Substitutions in a nanobody designed against a bacterial ParB/sulfiredoxin domain protein

The target was a bacterial protein containing a ParB/sulfiredoxin domain, and its sequence may represent just one domain of that protein. The site comprised several helical segments and an adjoining loop near the C-terminus. Every structure and binding effect described here was computed, not measured.

Target sequence: MRERIEKEKKMPKIPQIIKDVGFDFHWSEEKVWKLEVAITEMDIRELLWHFDVPFLDAKGERYNLTPREMMEHPDEHPEEHTRTLNADMRYPLDIMENKGRWLMLDGLHRLMKAYLNAEKSVRVRIIPRERIPEIVQ

Starting nanobody: EVQLVESGGGLVQAGGSLRLSCAASGSISSVLAVGWYRQAPGKQRVVVASITRLGLLNYSNSVKGRFTISRDNAKNTVYLQMNSLKPEDTAVYYCWLEKFLFREYWGQGTQVTVSS

This is the structural model for those sequences.
Amino acid sequence: MRERIEKEKKMPKIPQIIKDVGFDFHWSEEKVWKLEVAITEMDIRELLWHFDVPFLDAKGERYNLTPREMMEHPDEHPEEHTRTLNADMRYPLDIMENKGRWLMLDGLHRLMKAYLNAEKSVRVRIIPRERIPEIVQ
Amino acid sequence: EVQLVESGGGLVQAGGSLRLSCAASGSISSVLAVGWYRQAPGKQRVVVASITRLGLLNYSNSVKGRFTISRDNAKNTVYLQMNSLKPEDTAVYYCWLEKFLFREYWGQGTQVTVSS
């Protein structure tokens, strides 16, 4: 039997919508946490757009599950649902302006938990773009 | 579209009890919050009690310890057990439900009158 002469190497697929909205750098959550940035309140509606982007993982693959799908069908996504239930609401969300929106650096599960508890505002730290060199990895 | 129908209101003497029920036309297990508001004559509608999607209970200070909110997801029904009723609890009580993106739905209300 002859296999195809060469199989294309399968790469993890990153959905175009994540590329379209995402940061153009990689960062360390630990470095972000070490920054000294004031906590403020934000209308949660400014952040709900995250729920339609497949930031979550399912079935051993990355970036293939939206927060909306997980929250609508938690019994089908018990691992992500449990992470949401266990999110520690003592910590504010870390966000940065990107392409005209507030994009999450850290705290997506905390955002989901706040939403599922019908919270109308959330505690955030707005990380200035000037601080990017301090958090890249 | 969700329809909400309240029942269980009426006239009761101070110190008495009433149990309000709210039947929803759709599932309440996945909504963000369900609860009760009330509107006394000449006043604005205010929250009485609510249950969030994750089961967090909220009560106004004026009813804590006297009222108990609960739900039966299998029957798509929300309850408000009102004990130790006072004349100031006299109001129209509205069932309220909040769906995704904070869309709100309201019942038509049921009158509760507490006589002294």

Residues were numbered sequentially along each chain, without an antibody numbering scheme. Each step modified the working design, meaning the best design up to that point, which was initially the starting nanobody.

Step 1 set L32S against the working design, and its predicted binding was far inferior. Binder Leu32, in CDR1, had packed against target Tyr115, whereas the serine variant could not be placed reliably on the target. A small polar side chain probably left the aromatic ring without its hydrophobic partner.

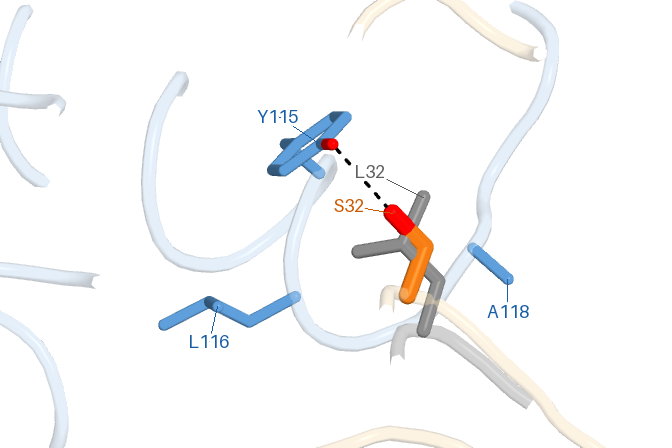
L32S beside target Tyr115, Leu116 and Ala118, with the old side chain in gray, the new one in orange and target residues in blue. The close-ups each come from a single predicted structure, whose polar contacts are dashed; the text follows the consensus of the predictions, so the two can differ.

In step 2, F102Y was judged to make predicted binding worse. Binder Phe102, in CDR3, had lain against target Ile44, Arg45, Tyr115, Ala118 and Lys120. Tyrosine yielded no dependable model of the complex, perhaps because its added hydroxyl was hard to accommodate among these close neighbors.

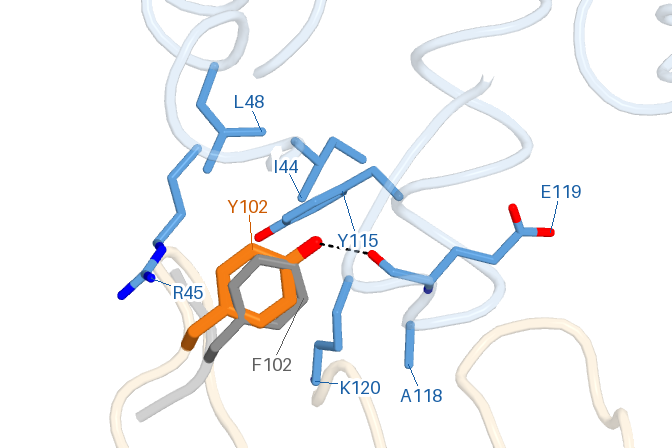
F102Y with target Ile44, Arg45, Tyr115, Ala118 and Lys120.

The result of step 3, R53M with E98D, was much poorer predicted binding and an uncertain binding mode. In CDR2, binder Arg53 had hydrogen-bonded to the backbone of target Met71, packed on target Leu116 and formed a backbone-to-backbone hydrogen bond with it. In CDR3, binder Glu98 had formed a salt bridge with target Lys120. Methionine lacks arginine's side-chain donors and aspartate has less reach than glutamate, so either could have been responsible.

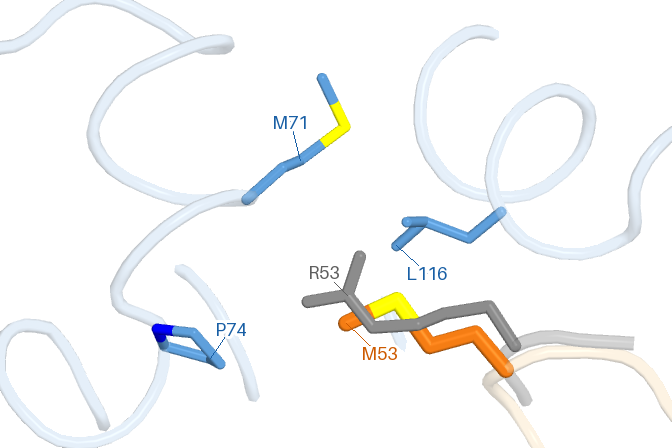
R53M with target Met71, Pro74 and Leu116.

In step 4, L32F with T52Y was computed to be strongly unfavorable. Binder Leu32 had contacted target Tyr115, while binder Thr52, in CDR2, had packed against and hydrogen-bonded to target Asn117. The variant had no well-defined position, and one or both of the new rings may have crowded this surface.

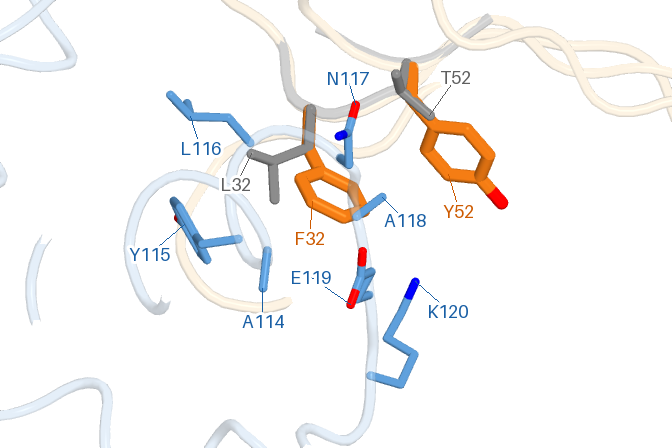
L32F and T52Y laid onto the earlier design's pose, near target Tyr115, Leu116 and Asn117.

Step 5 compared L101H with the working design, and their predicted binding was about the same. Binder residue 101, in CDR3, used its backbone to hydrogen-bond to target Tyr115 both before and after, which plausibly explained the tolerance for a different side chain. Binder Leu54 gained a contact with target Lys113, but the substitution was not retained.

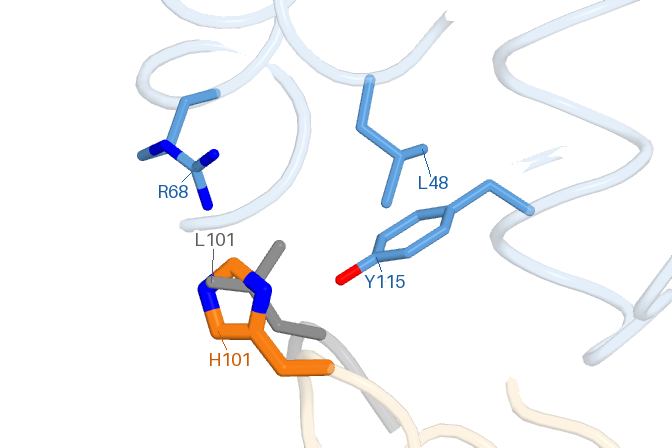
L101H with target Leu48, Arg68 and Tyr115.

In step 6, L54M was judged far worse in modelled binding. Binder Leu54, in CDR2, had nestled against target Leu85, Leu116 and Asn117, and no reliable complex emerged with methionine. Since both side chains are hydrophobic, leucine's branched shape may have mattered.

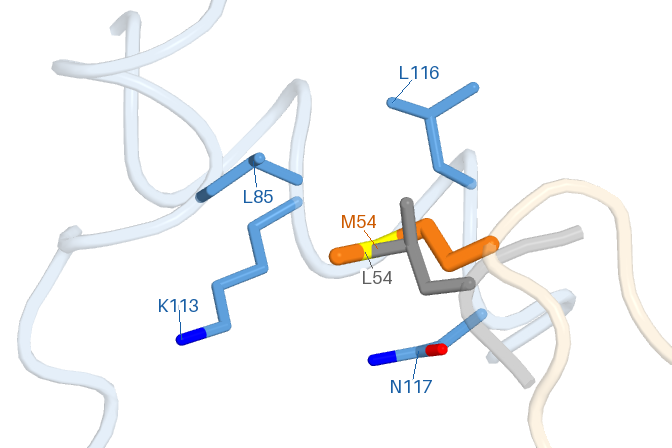
L54M with target Leu85, Lys113, Leu116 and Asn117.

Step 7, L54T, came down to much poorer predicted binding, with the nanobody's placement unresolved. Threonine is shorter and more polar than leucine and probably could not cover the two target leucines. Together with the methionine result, this suggested a need for both nonpolar character and a close fit.

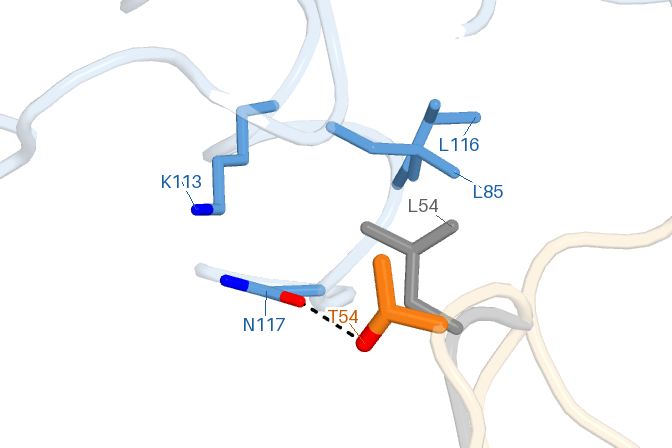
L54T with target Leu85, Lys113, Leu116 and Asn117.

For step 8, the predicted effect of R53V was strongly unfavorable, and no trustworthy pose was obtained. Valine could in principle keep the backbone bond to target Leu116, but had neither arginine's reach nor its ability to donate a side-chain hydrogen bond to target Met71. Replacing binder Arg53 was thus costly even with Glu98 intact.

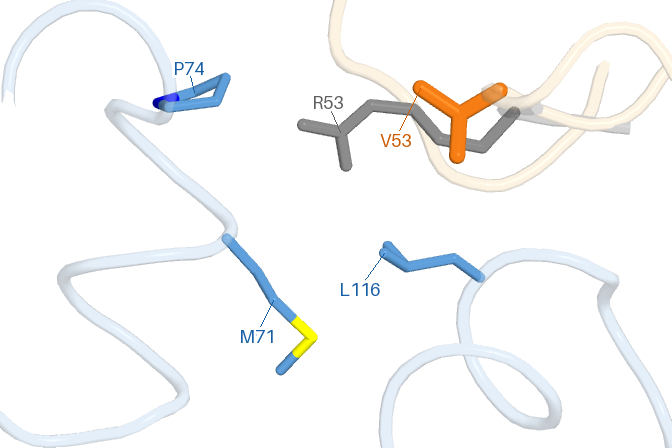
R53V with target Met71, Pro74 and Leu116.

Step 9 set L32N with L101H against the working design, and predicted binding was far inferior, with no settled orientation. Because L101H alone had been neutral, the likely cause was asparagine at binder position 32. Like serine, it offered a polar group where leucine had packed on target Tyr115.

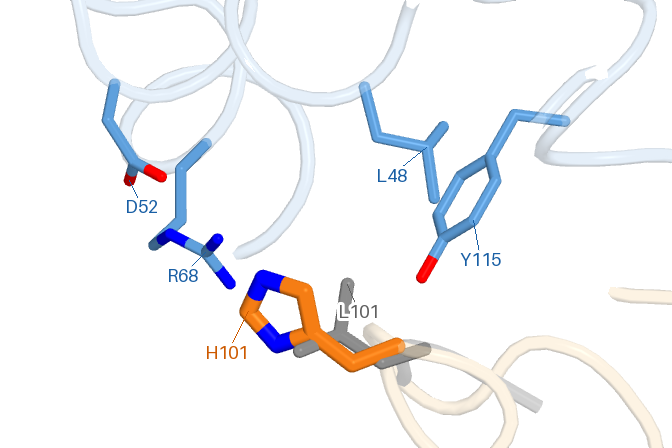
L101H with target Leu48, Asp52, Arg68 and Tyr115.

In step 10, L56K with L101F was judged roughly equivalent in computed binding and was not kept. In CDR2, binder Leu56 had only grazed target Asn117, whereas lysine packed against it. Binder Phe101 preserved the backbone bond to target Tyr115 and added packing on that residue, Phe51 and Arg68. Binder Leu32 and Phe100 also gained contacts, but binder Phe102 lost target Ile44 and Ala118, which may have offset the gains.

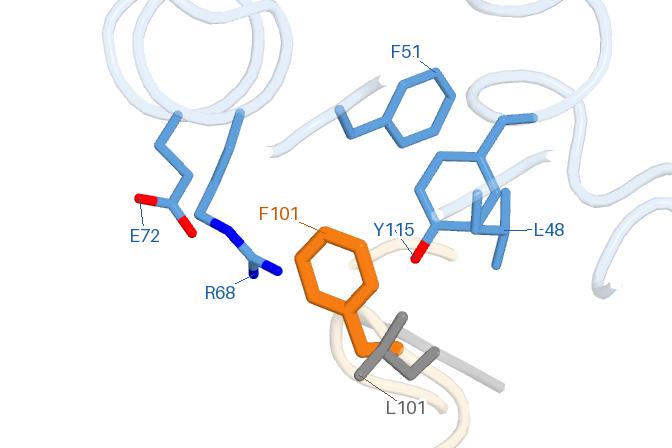
L101F with target Phe51, Arg68 and Tyr115.

The outcome of step 11, S30T with R53A, was much poorer predicted binding, and the complex could not be modelled with confidence. Binder Ser30, in CDR1, had made no consistent target contact. Truncating binder Arg53, which had engaged target Met71 and Leu116, was the more plausible cause, although the two substitutions were not separated.

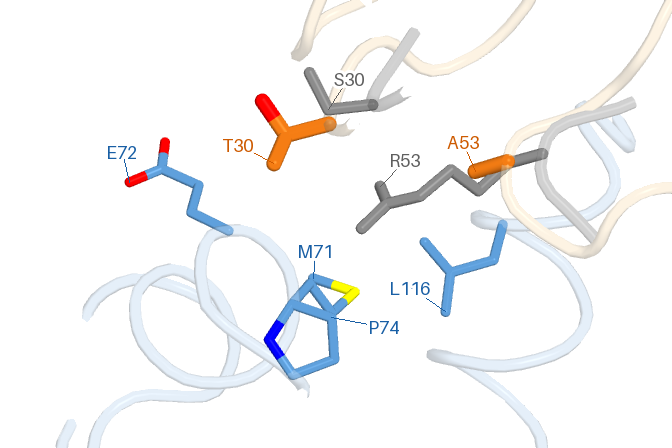
R53A and S30T with target Met71, Glu72, Pro74 and Leu116.

In step 12, A33I with R53Y was predicted to be unfavorable. In CDR1, isoleucine packed on target Ala118, which binder Ala33 had scarcely reached. Binder Tyr53 still lay against target Leu116 but made neither of arginine's hydrogen bonds. Despite some new contacts nearby, binder Leu54 lost target Leu85, and binder Phe102 lost target Ile44 and Tyr115. The decline was consistent with the other replacements of Arg53, though isoleucine could have contributed.

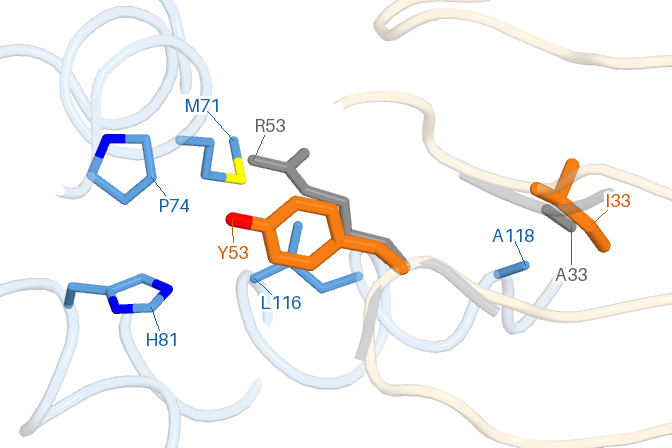
R53Y and A33I with target Met71, Pro74, Leu116 and Ala118.

Step 13 compared L56K plus N58R with the working design, and predicted binding was superior. In CDR2, binder Leu56 had hardly met the target and Asn58 had made no stable contact. Lys56 now packed on target Asn117, Arg58 hydrogen-bonded to that residue's backbone, and both formed salt bridges with target Glu119. Long, positively charged side chains appeared to suit this acidic loop position. Neither substitution was tested alone, and both entered the working design.

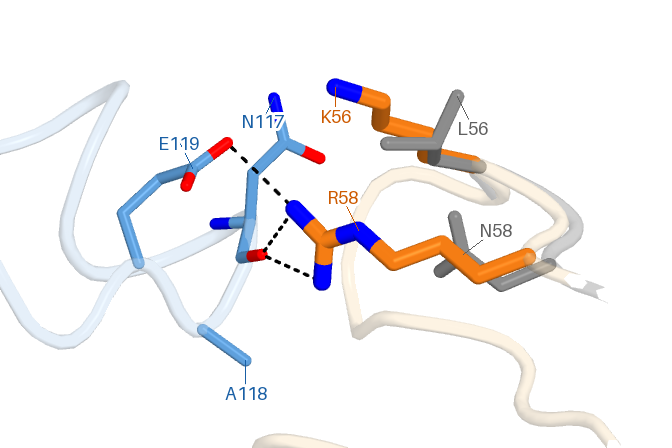
L56K and N58R with target Asn117, Ala118 and Glu119.

In step 14, A33V was judged better in predicted binding and was carried forward. Valine turned alanine's marginal contact with target Ala118 into packing, probably by filling a small nonpolar gap. Binder Leu101 also gained packing on target Tyr115, Ala118 and Lys120, while binder Phe102 lost target Ile44 and Tyr115.

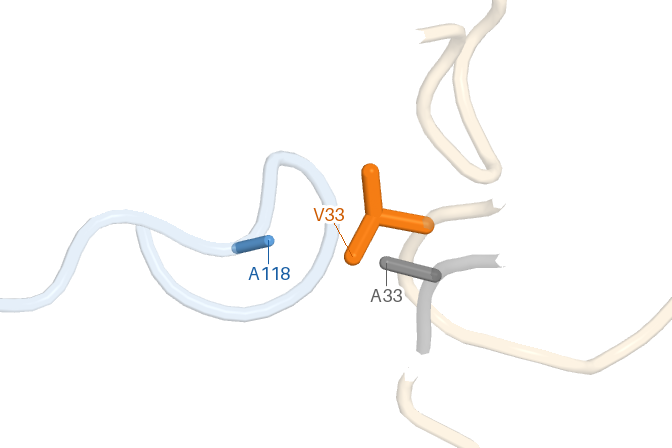
A33V with target Ala118.

Step 15, T52S with L101F, gave improved predicted binding, and both substitutions were retained. Binder Ser52 kept threonine's hydrogen bond and packing with target Asn117. Binder Phe101 exchanged leucine's contacts with target Ala118 and Lys120 for Phe51 and Arg68, while packing on Tyr115 and bonding to it through the backbone. Binder Phe100 gained target Met71, Glu72 and Tyr115. Binder Arg53 lost its bond to Met71 and its packing on Leu116, and binder Phe102 lost Lys120. Broader aromatic packing may have helped, but L101F had been part of a neutral pair in step 10 and could not be credited alone.

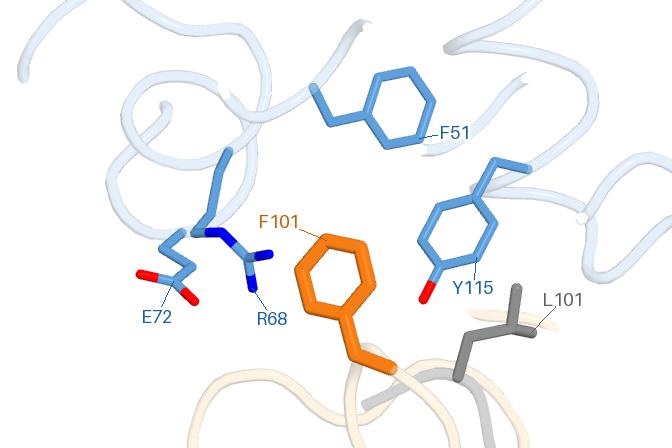
L101F with target Phe51, Arg68, Glu72 and Tyr115, the old binder laid onto the new pose.

In step 16, R58F with F101P was computed to be strongly unfavorable, leaving the binding mode undetermined. Phenylalanine could not reproduce the bonds from binder Arg58 to target Asn117 and Glu119. Proline removed the ring that had packed on target Phe51, Arg68 and Tyr115, and it also restricts the backbone and lacks an amide hydrogen. Either substitution could have explained the loss.

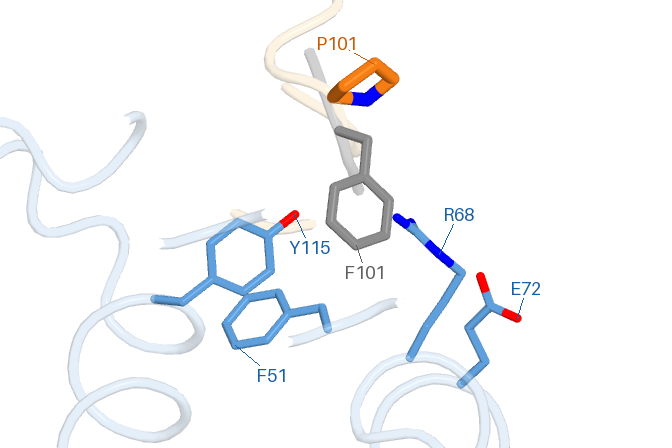
F101P with target Phe51, Arg68, Glu72 and Tyr115.

The best design overall was that of step 15, carrying A33V, T52S, L56K, N58R and L101F. Its interface was modelled with confidence, and its predicted binding was far better than that of the starting nanobody.

Final nanobody: EVQLVESGGGLVQAGGSLRLSCAASGSISSVLVVGWYRQAPGKQRVVVASISRLGKLRYSNSVKGRFTISRDNAKNTVYLQMNSLKPEDTAVYYCWLEKFFFREYWGQGTQVTVSS

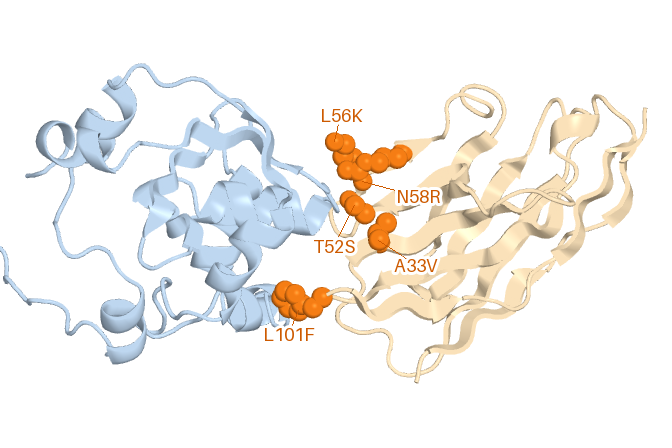
The whole final complex, with the target in pale blue, the binder in pale orange and side chains that differ from the start as orange spheres.

Overall, the predictions favored a binder that gripped target residues Tyr115 to Lys120 with closely fitted packing and complementary charges. The preferred nonpolar side chains were binder Leu32 against target Tyr115 and Leu116, Val33 against Ala118, and Leu54 against Leu85, Leu116 and Asn117. Binder phenylalanines 100 to 102 extended this packing across the target helices, to Met71 and Glu72, Phe51 and Arg68, and Arg45 and Leu48, respectively. The favored polar arrangement placed a small hydroxyl side chain at binder position 52 beside target Asn117, binder Lys56 and Arg58 opposite target Glu119, and binder Glu98 opposite target Lys120. Arginine remained the choice at binder position 53, although its final contact was only a backbone bond to target Leu116, so the contacts did not fully explain that preference.

The predictions argued against polar side chains at binder position 32, methionine or threonine at 54, tyrosine at 102 and replacement of Arg53. Aromatic residues at 32, 52 and 58, aspartate at 98 and proline at 101 were also suspect, though each appeared only within an unfavorable pair.